# Antibody Fv variants against a Paenibacillus DUF2642 protein

The target was a DUF2642 domain-containing protein from Paenibacillus, possibly a single domain of it.

Target sequence: MNQPYAVQPQPIFEVQPFVVQALQSLLGQTLVLETPRGSVSGALKDVKPDHVVVHGTDGNLYFVAVCHIIWIMPVK

Starting antibody Fv: VH: EVQLVQSGAEVKKPGSSVKVSCKASGYPFSINMLSWVRQAPGQGLEWMGEIVPIYGLTYYAQKFQGRVTITADESTSTAYMELSSLRSEDTAVYYCARLGHSENNPPYWGQGTLVTVSS VL: NFMLTQPHSVSESPGKTVTISCTRSSGSIGDISIQWYQQRPGSAPTTVIYRNSKRPSGVPDRFSGSIDSSSNSASLTISGLKTEDEADYYCQSWDDLANVYVFGGGTKLTVL

Predicted complex (target, then binder):
Amino acid sequence: MNQPYAVQPQPIFEVQPFVVQALQSLLGQTLVLETPRGSVSGALKDVKPDHVVVHGTDGNLYFVAVCHIIWIMPVK
Amino acid sequence: EVQLVQSGAEVKKPGSSVKVSCKASGYPFSINMLSWVRQAPGQGLEWMGEIVPIYGLTYYAQKFQGRVTITADESTSTAYMELSSLRSEDTAVYYCARLGHSENNPPYWGQGTLVTVSS
Amino acid sequence: NFMLTQPHSVSESPGKTVTISCTRSSGSIGDISIQWYQQRPGSAPTTVIYRNSKRPSGVPDRFSGSIDSSSNSASLTISGLKTEDEADYYCQSWDDLANVYVFGGGTKLTVL
Repeated sequence: MNQPYAVQPQPIFEVQPFVVQALQSLLGQTLVLETPRGSVSGALKDVKPDHVVVHGTDGNLYFVAVCHIIWIMPVK
Repeated sequence: EVQLVQSGAEVKKPGSSVKVSCKASGYPFSINMLSWVRQAPGQGLEWMGEIVPIYGLTYYAQKFQGRVTITADESTSTAYMELSSLRSEDTAVYYCARLGHSENNPPYWGQGTLVTVSS
Repeated sequence: NFMLTQPHSVSESPGKTVTISCTRSSGSIGDISIQWYQQRPGSAPTTVIYRNSKRPSGVPDRFSGSIDSSSNSASLTISGLKTEDEADYYCQSWDDLANVYVFGGGTKLTVL
């Protein structure tokens, strides 16, 4: 009789390095990011391993999680 | 309530520099952009640059590139604007302003700091 | 890249309505967010309209903002003019292509 007291998997931080690399190539450019909650449009200001910073066309600063980006559309 | 409280008026000689402070309260300072805008006597508003405090990300208007330095101290929620190589045409009121906005949070302006450049 | 152009001055009598225009030089006015600031003599600017048409708390409902795609402009409308409305008014937006904030040249409102 064996009960499964195996060590619970620890959450791991997922990094999407090729998506991050593609976003880094767009620094300073205007883009559209599609997320499950809608699109964010603006200038790409910074890229971190887990999120990006966009100065939106509405004048606001957006911190968008990389794992929530469905597609990326460069705009000039 | 949002407040942006600036340091007092300054009189400077040509060729010197000035550093104006802006203490923010009532909103998340580190994750909101803060801008500096100046207004010469009888003139309109002229945007100088901005900072995103959490990452120290700065963006400067081309006219001021090389003369202006904007910094922030997250621990005191205070931004600073330093303008070097002062000339008489730099005489102006200097404002800090949070020009970004969100639902129920409009842009806000500091009270302004008069900098007079004279010999 | 773009400029915001305002008339230098407008005037109107107390109780009447005035409209101040803000015209975008290139690109569509519908692609940006327009803010309006009131600046009384000797004072810092204060926000009277943001996000094209929203009023901050404490701003009277006689202040309103609108967008007109056909003229490629935004408008600040002040109805029921009062003498305390006499001020300079600035429109403002963000140019994401040039990475700069853009201010209109300002409009002096005189209430006669």

The target site lay mostly on β-strands, which carried charged residues (Lys45, Asp46, Lys48), polar ones (Thr30, His51, His55) and hydrophobic ones (Val53, Leu61, Phe63), with Thr57 and Asp58 in a loop. Binder residues are marked VH or VL and numbered sequentially along each chain. All structures and binding effects were computed, not measured.

## Trial 1: VH Gly100 to Ile, VL Ser33 to Lys

VH Gly100 in CDR-H3 became Ile, and VL Ser33 in CDR-L1 became Lys. The starting Fv had no reliable placement from which to read contacts. The pair made predicted binding stronger, and this variant became the current lead. VH Ile100 packed against target His55, Asn60 and Leu61, and VL Lys33 against target Asp58. Both added side-chain surface that may have helped seat the Fv, but their contributions were not separated.

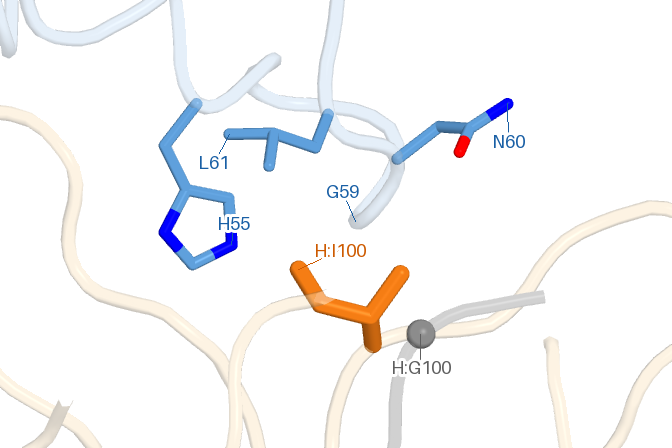
VH Gly100 to Ile, with the old residue in gray, the new one in orange, and target His55, Gly59, Asn60 and Leu61 in blue. Throughout, dashed lines are the polar contacts of just the one model drawn; the text follows the consensus of the predictions, so the two can differ.

## Trial 2: VH Tyr55 to Trp

VH Tyr55 in CDR-H2 lay against target Lys48 and His51 and hydrogen-bonded to the latter. With Trp there, the modelled interaction was strongly disfavoured, and the mutation was dropped. The Fv could no longer be placed with confidence. The larger indole probably could not reproduce the fit of the phenol ring and its hydroxyl.

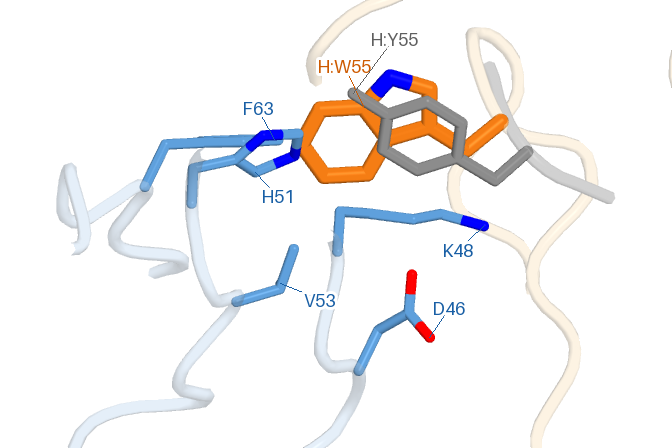
VH Tyr55 to Trp, with target Asp46, Lys48, His51, Val53 and Phe63.

## Trial 3: VH Leu57 to Ser

VH Leu57 in CDR-H2 rested on target Asp46. The Ser variant showed essentially unchanged predicted binding and was not kept. Ser hydrogen-bonded to Asp46, and other contacts shifted: among them, VH Met33 reached target Lys45, while VH Val52 left target Leu61 and VH Tyr55 stopped packing against target His51. The gains and losses may have cancelled.

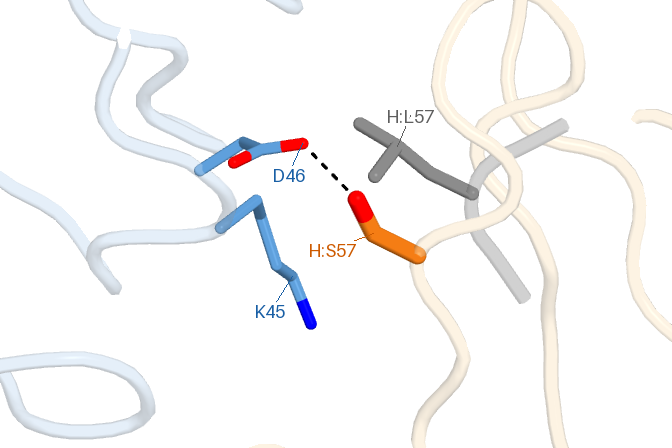
VH Leu57 to Ser, beside target Lys45 and Asp46.

## Trial 4: VH Leu57 to Tyr, VL Asp96 to Val

VH Leu57, next to target Asp46, became Tyr, and VL Asp96 in CDR-L3 became Val. The aspartate had touched target Gly42 and Thr57, hydrogen-bonding to Thr57 and, through its backbone, to Thr30. There was reason to expect much weaker binding, so the current lead stayed. No dependable complex emerged. Crowding by Tyr or loss of the polar aspartate could have been responsible.

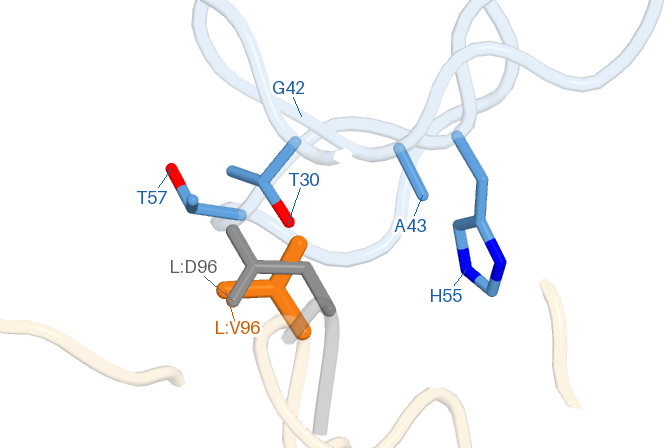
VL Asp96 to Val, with target Thr30, Gly42, Ala43, His55 and Thr57.

## Trial 5: VH Ser102 to Asn

VH Ser102 in CDR-H3 only grazed target Asn60. Mutation to Asn made predicted binding little different and was not adopted. The new side chain made equally faint contact, suggesting a peripheral position where either small polar residue would serve.

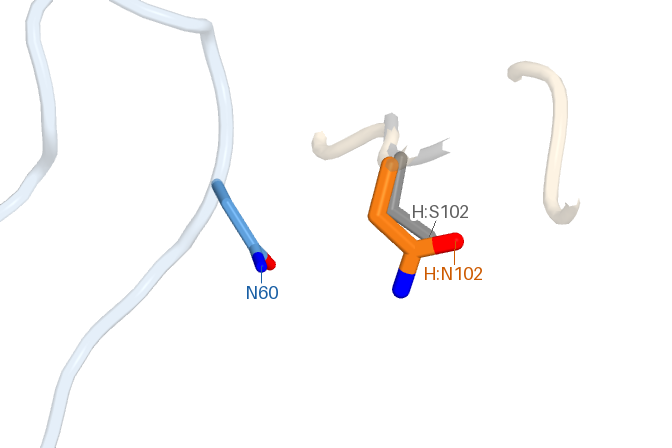
VH Ser102 to Asn, near target Asn60.

## Trial 6: VL Trp94 to Gln

VL Trp94 in CDR-L3 lay against target Lys45 and His55. Under the Gln variant, interaction was predicted to be heavily disfavoured, and Trp was retained. The binding arrangement became uncertain. A flexible amide was probably a poor substitute for the broad, rigid indole surface.

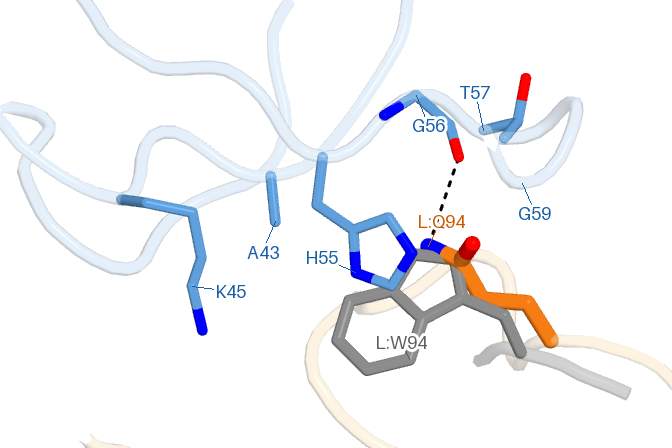
VL Trp94 to Gln, with target Ala43, Lys45, His55, Gly56, Thr57 and Gly59.

## Trial 7: VH Leu57 to Ser, VH Ile100 to Val

VH Leu57, on target Asp46, became Ser, while VH Ile100, on target His55, Asn60 and Leu61, became Val. The variant showed about the same computed binding, and neither mutation was kept. Ser again hydrogen-bonded to Asp46, and the shorter Val reached only His55. Since Ser alone had been neutral, packing against His55 appeared to be enough at VH position 100.

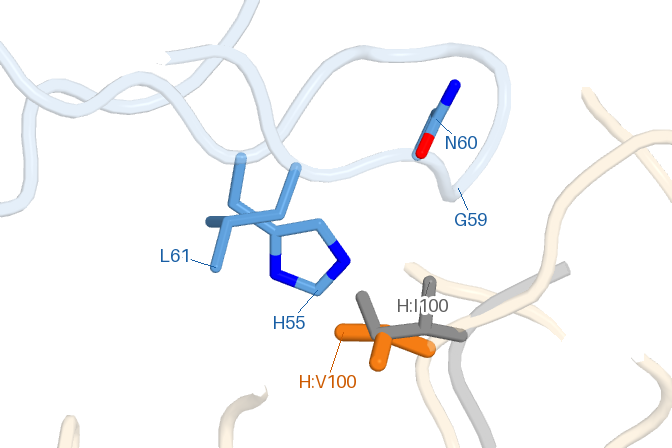
VH Ile100 to Val, with target His55, Gly59, Asn60 and Leu61.

## Trial 8: VL Lys33 to Asn, VL Trp94 to Tyr

VL Lys33, which touched target Asp58, became Asn, and VL Trp94, against target Lys45 and His55, became Tyr. Binding was expected to be far weaker, and the pair was set aside. The Fv had no trustworthy placement. The smaller ring, the loss of a positive charge near Asp58, or both may have been the cause.

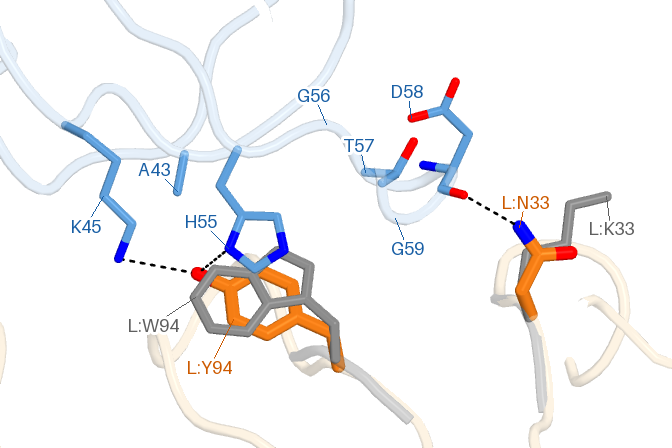
VL Trp94 to Tyr and VL Lys33 to Asn, with target Ala43, Lys45 and His55 through Gly59.

## Trial 9: VH Leu57 to His, VL Asp96 to Tyr

His replaced VH Leu57 at target Asp46, and Tyr replaced VL Asp96 at target Thr30, Gly42 and Thr57. Together they made modelled binding weaker and were discarded. His packed against Asp46 and hydrogen-bonded to it. Tyr kept the backbone bond to Thr30 and still touched Thr57, but lost the Thr57 hydrogen bond and the Gly42 contact. VL Trp94 also moved from target Lys45 to Ala43. Added bulk may have displaced CDR-L3, although neither mutation was tested alone.

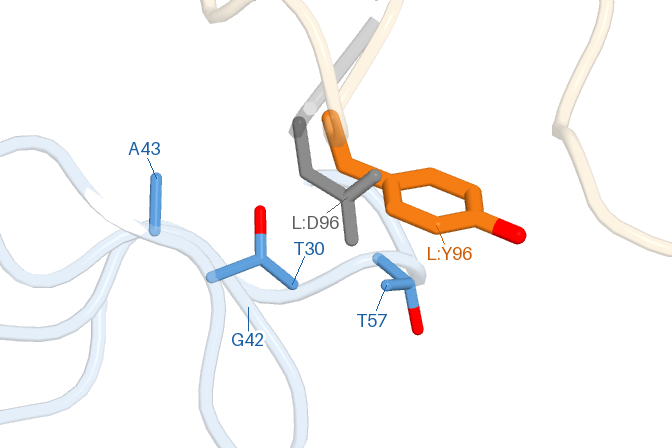
VL Asp96 to Tyr, with target Thr30, Gly42, Ala43 and Thr57.

## Trial 10: VH His101 to Tyr

VH His101 in CDR-H3 sat on target Gly59, with a hydrogen bond joining their backbones. With Tyr, the computed interaction was disfavoured, so His stayed. Tyr touched target Asp58 and Gly59 and bonded to the Asp58 backbone, but the backbone pairing with Gly59 disappeared. VL Arg51 lost its own bond to Asp58, and VH Tyr55 and VH Ile100 lost some packing. The larger ring seemed to disturb the fit around this target loop.

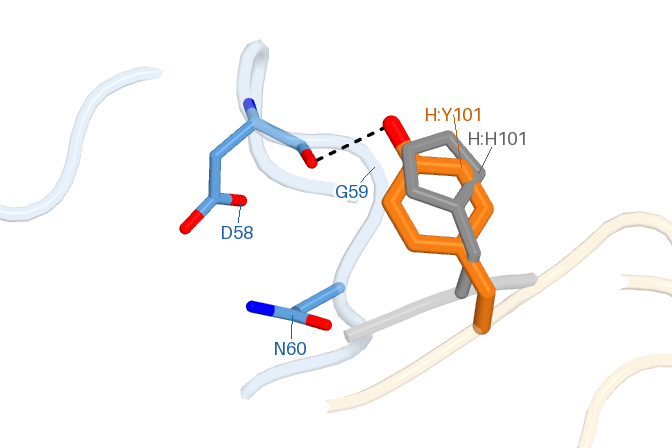
VH His101 to Tyr, beside target Asp58, Gly59 and Asn60.

## Trial 11: VH Ile100 to Leu, VL Asp96 to Thr

VH Ile100, against target His55, Asn60 and Leu61, became Leu. VL Asp96, hydrogen-bonded to target Thr30 and Thr57, became Thr. The variant showed roughly unchanged predicted binding, and the current lead stood. Leu reproduced the isoleucine's contacts, while Thr touched Thr57 without either hydrogen bond. Those bonds therefore looked dispensable, at least in this pairing.

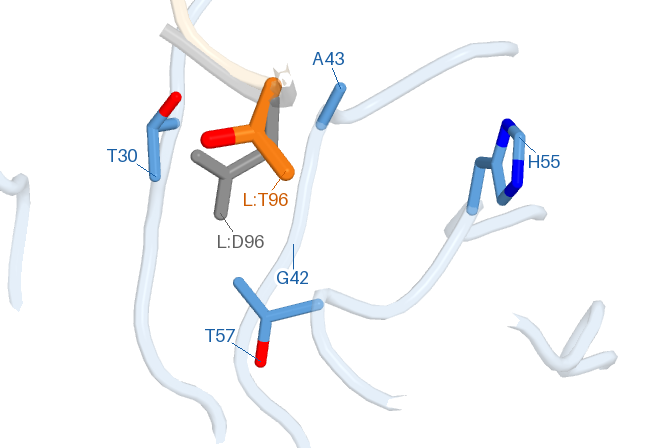
VL Asp96 to Thr, with target Thr30, Gly42, Ala43, His55 and Thr57.

## Trial 12: VH Met33 to Val

VH Met33 in CDR-H1 spanned target His55 and Leu61. There was reason to expect that Val made binding weaker, and Met was kept. Val held Leu61 but not His55, and VH Tyr55 lost its packing against target His51. A short, branched side chain probably filled this space less well than the long, flexible methionine.

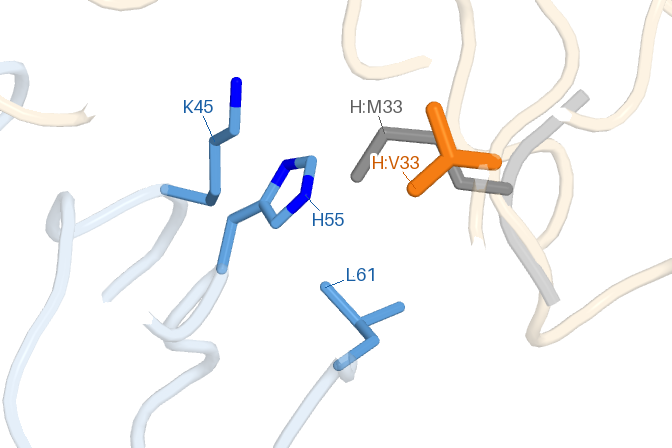
VH Met33 to Val, with target Lys45, His55 and Leu61.

## Trial 13: VH Val52 to Leu

VH Val52 in CDR-H2 touched target Leu61. Mutation to Leu made predicted binding much stronger, and this variant became the current lead. Leu packed against target Val53 and Phe63 instead, its extra carbon plausibly letting it cover the hydrophobic patch more snugly.

The surroundings also rearranged. VH Met33 and VH Leu57 reached target Lys45, and VH His101 gained a backbone bond to target Asn60. Meanwhile VH Met33 left target His55, VL Trp94 left Lys45, and VL Asp96 lost its bond to target Thr57.

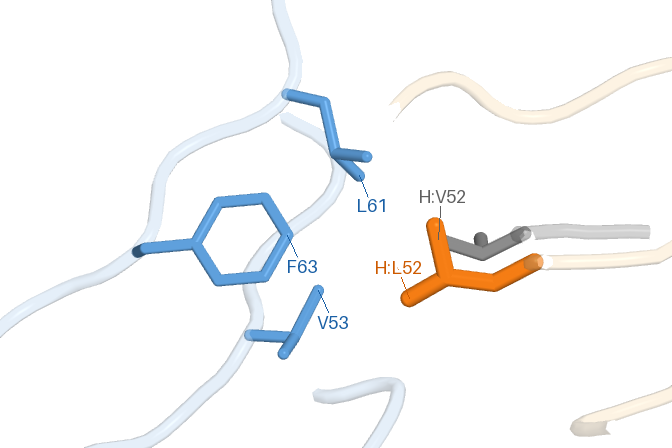
VH Val52 to Leu, with target Val53, Leu61 and Phe63.

## Trial 14: VL Leu97 to Ser

VL Leu97 in CDR-L3 leaned on target Thr30. Under the Ser variant, the modelled interaction was largely unaffected, and Leu remained. Ser only brushed Thr30, which suggested that hydrophobic packing here contributed little.

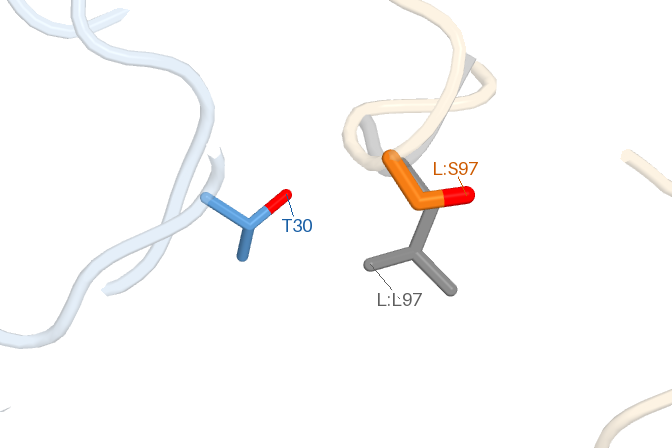
VL Leu97 to Ser, near target Thr30.

## Trial 15: VL Trp94 to Val

In the current lead, VL Trp94 packed against target His55 and hydrogen-bonded to its backbone. The Val variant showed far poorer predicted binding and was rejected. Its contacts could not be assigned reliably. Val has neither a flat ring nor a side-chain hydrogen-bond donor, and together with the Gln result this pointed to a need for the indole's size and shape.

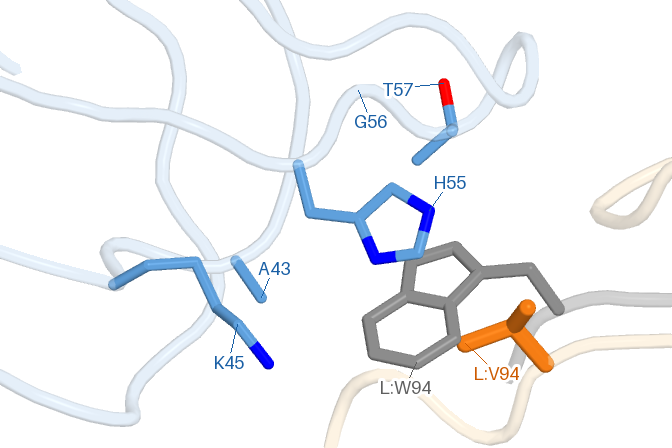
VL Trp94 to Val, with target Ala43, Lys45, His55, Gly56 and Thr57.

## Trial 16: VH Tyr55 to Arg

VH Tyr55 still rested on target Lys48 and His51, hydrogen-bonding to His51. Arg was expected to make binding much weaker and was not carried forward. It kept a bond to His51 and formed a salt bridge with target Asp46, but brought its positive charge close to Lys48. That repulsion and the loss of the ring probably outweighed the salt bridge.

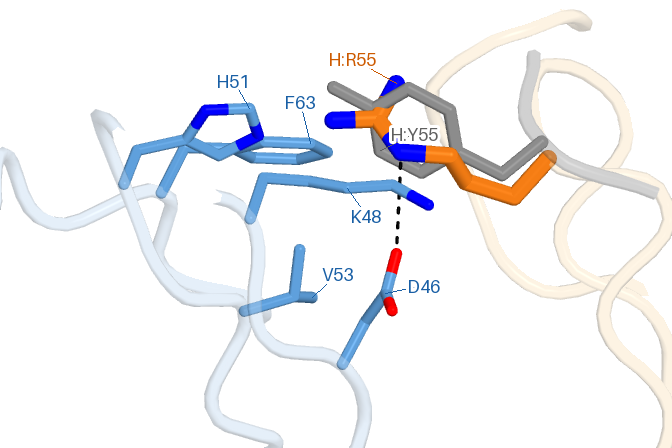
VH Tyr55 to Arg, with target Asp46, Lys48, His51, Val53 and Phe63.

## Trial 17: VH Leu57 to Thr

VH Leu57 now touched both Lys45 and Asp46 of the target. Mutation to Thr made computed binding stronger, and the variant became the current lead. Thr both packed against Asp46 and hydrogen-bonded to it. VL Asp96 regained its bond to target Thr57, while VH Ile100 left target Asn60.

A hydroxyl suits a carboxylate, and the methyl group may have supplied packing that Ser lacked. His had made both kinds of contact too, so compact size may also have mattered. These comparisons were imperfect, because Ser and His were tried before VH Val52 to Leu, and His came with another mutation.

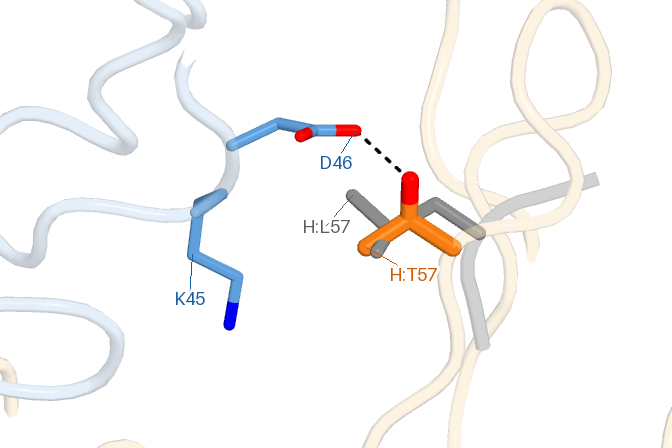
VH Leu57 to Thr, beside target Lys45 and Asp46.

## The final design

The best design came from trial 17 and was predicted to bind far better than the start, with a confidently modelled interface. It carried VH Val52 to Leu, VH Leu57 to Thr, VH Gly100 to Ile and VL Ser33 to Lys.

Final sequence: VH: EVQLVQSGAEVKKPGSSVKVSCKASGYPFSINMLSWVRQAPGQGLEWMGEILPIYGTTYYAQKFQGRVTITADESTSTAYMELSSLRSEDTAVYYCARLIHSENNPPYWGQGTLVTVSS VL: NFMLTQPHSVSESPGKTVTISCTRSSGSIGDIKIQWYQQRPGSAPTTVIYRNSKRPSGVPDRFSGSIDSSSNSASLTISGLKTEDEADYYCQSWDDLANVYVFGGGTKLTVL

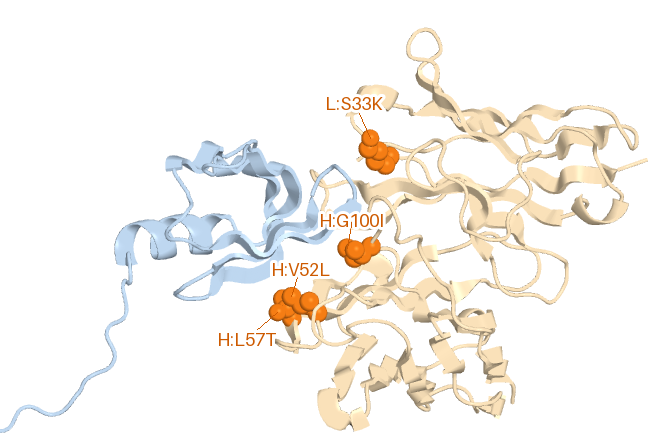
The final complex, with the target in pale blue, the binder in pale orange and the side chains that differ from the start as orange spheres.

## What this target wants from a binder

The predictions favoured specific aromatic anchors: VL Trp94 against target His55, and VH Tyr55 against target Lys48 and His51. On the hydrophobic patch they favoured nonpolar side chains with enough reach, namely VH Leu52 at target Val53 and VH Met33 at target Leu61. At VH position 100, facing His55, variants with Ile, Leu or Val fared similarly.

Among polar contacts, compact VH Thr57 was preferred at target Asp46, and VH His101 preserved backbone pairing with target Gly59. VL Lys33 lay by target Asp58, though its effect was never isolated. VH Glu50 formed a salt bridge with target Lys45 but was never varied. VH position 102 and VL position 97 tolerated small polar substitutions.

The predictions argued against replacing either aromatic anchor, shortening VH Met33, enlarging VH His101 or placing a positive charge beside target Lys48. Val and Tyr at VL position 96 were also suspect, although each appeared only alongside another mutation.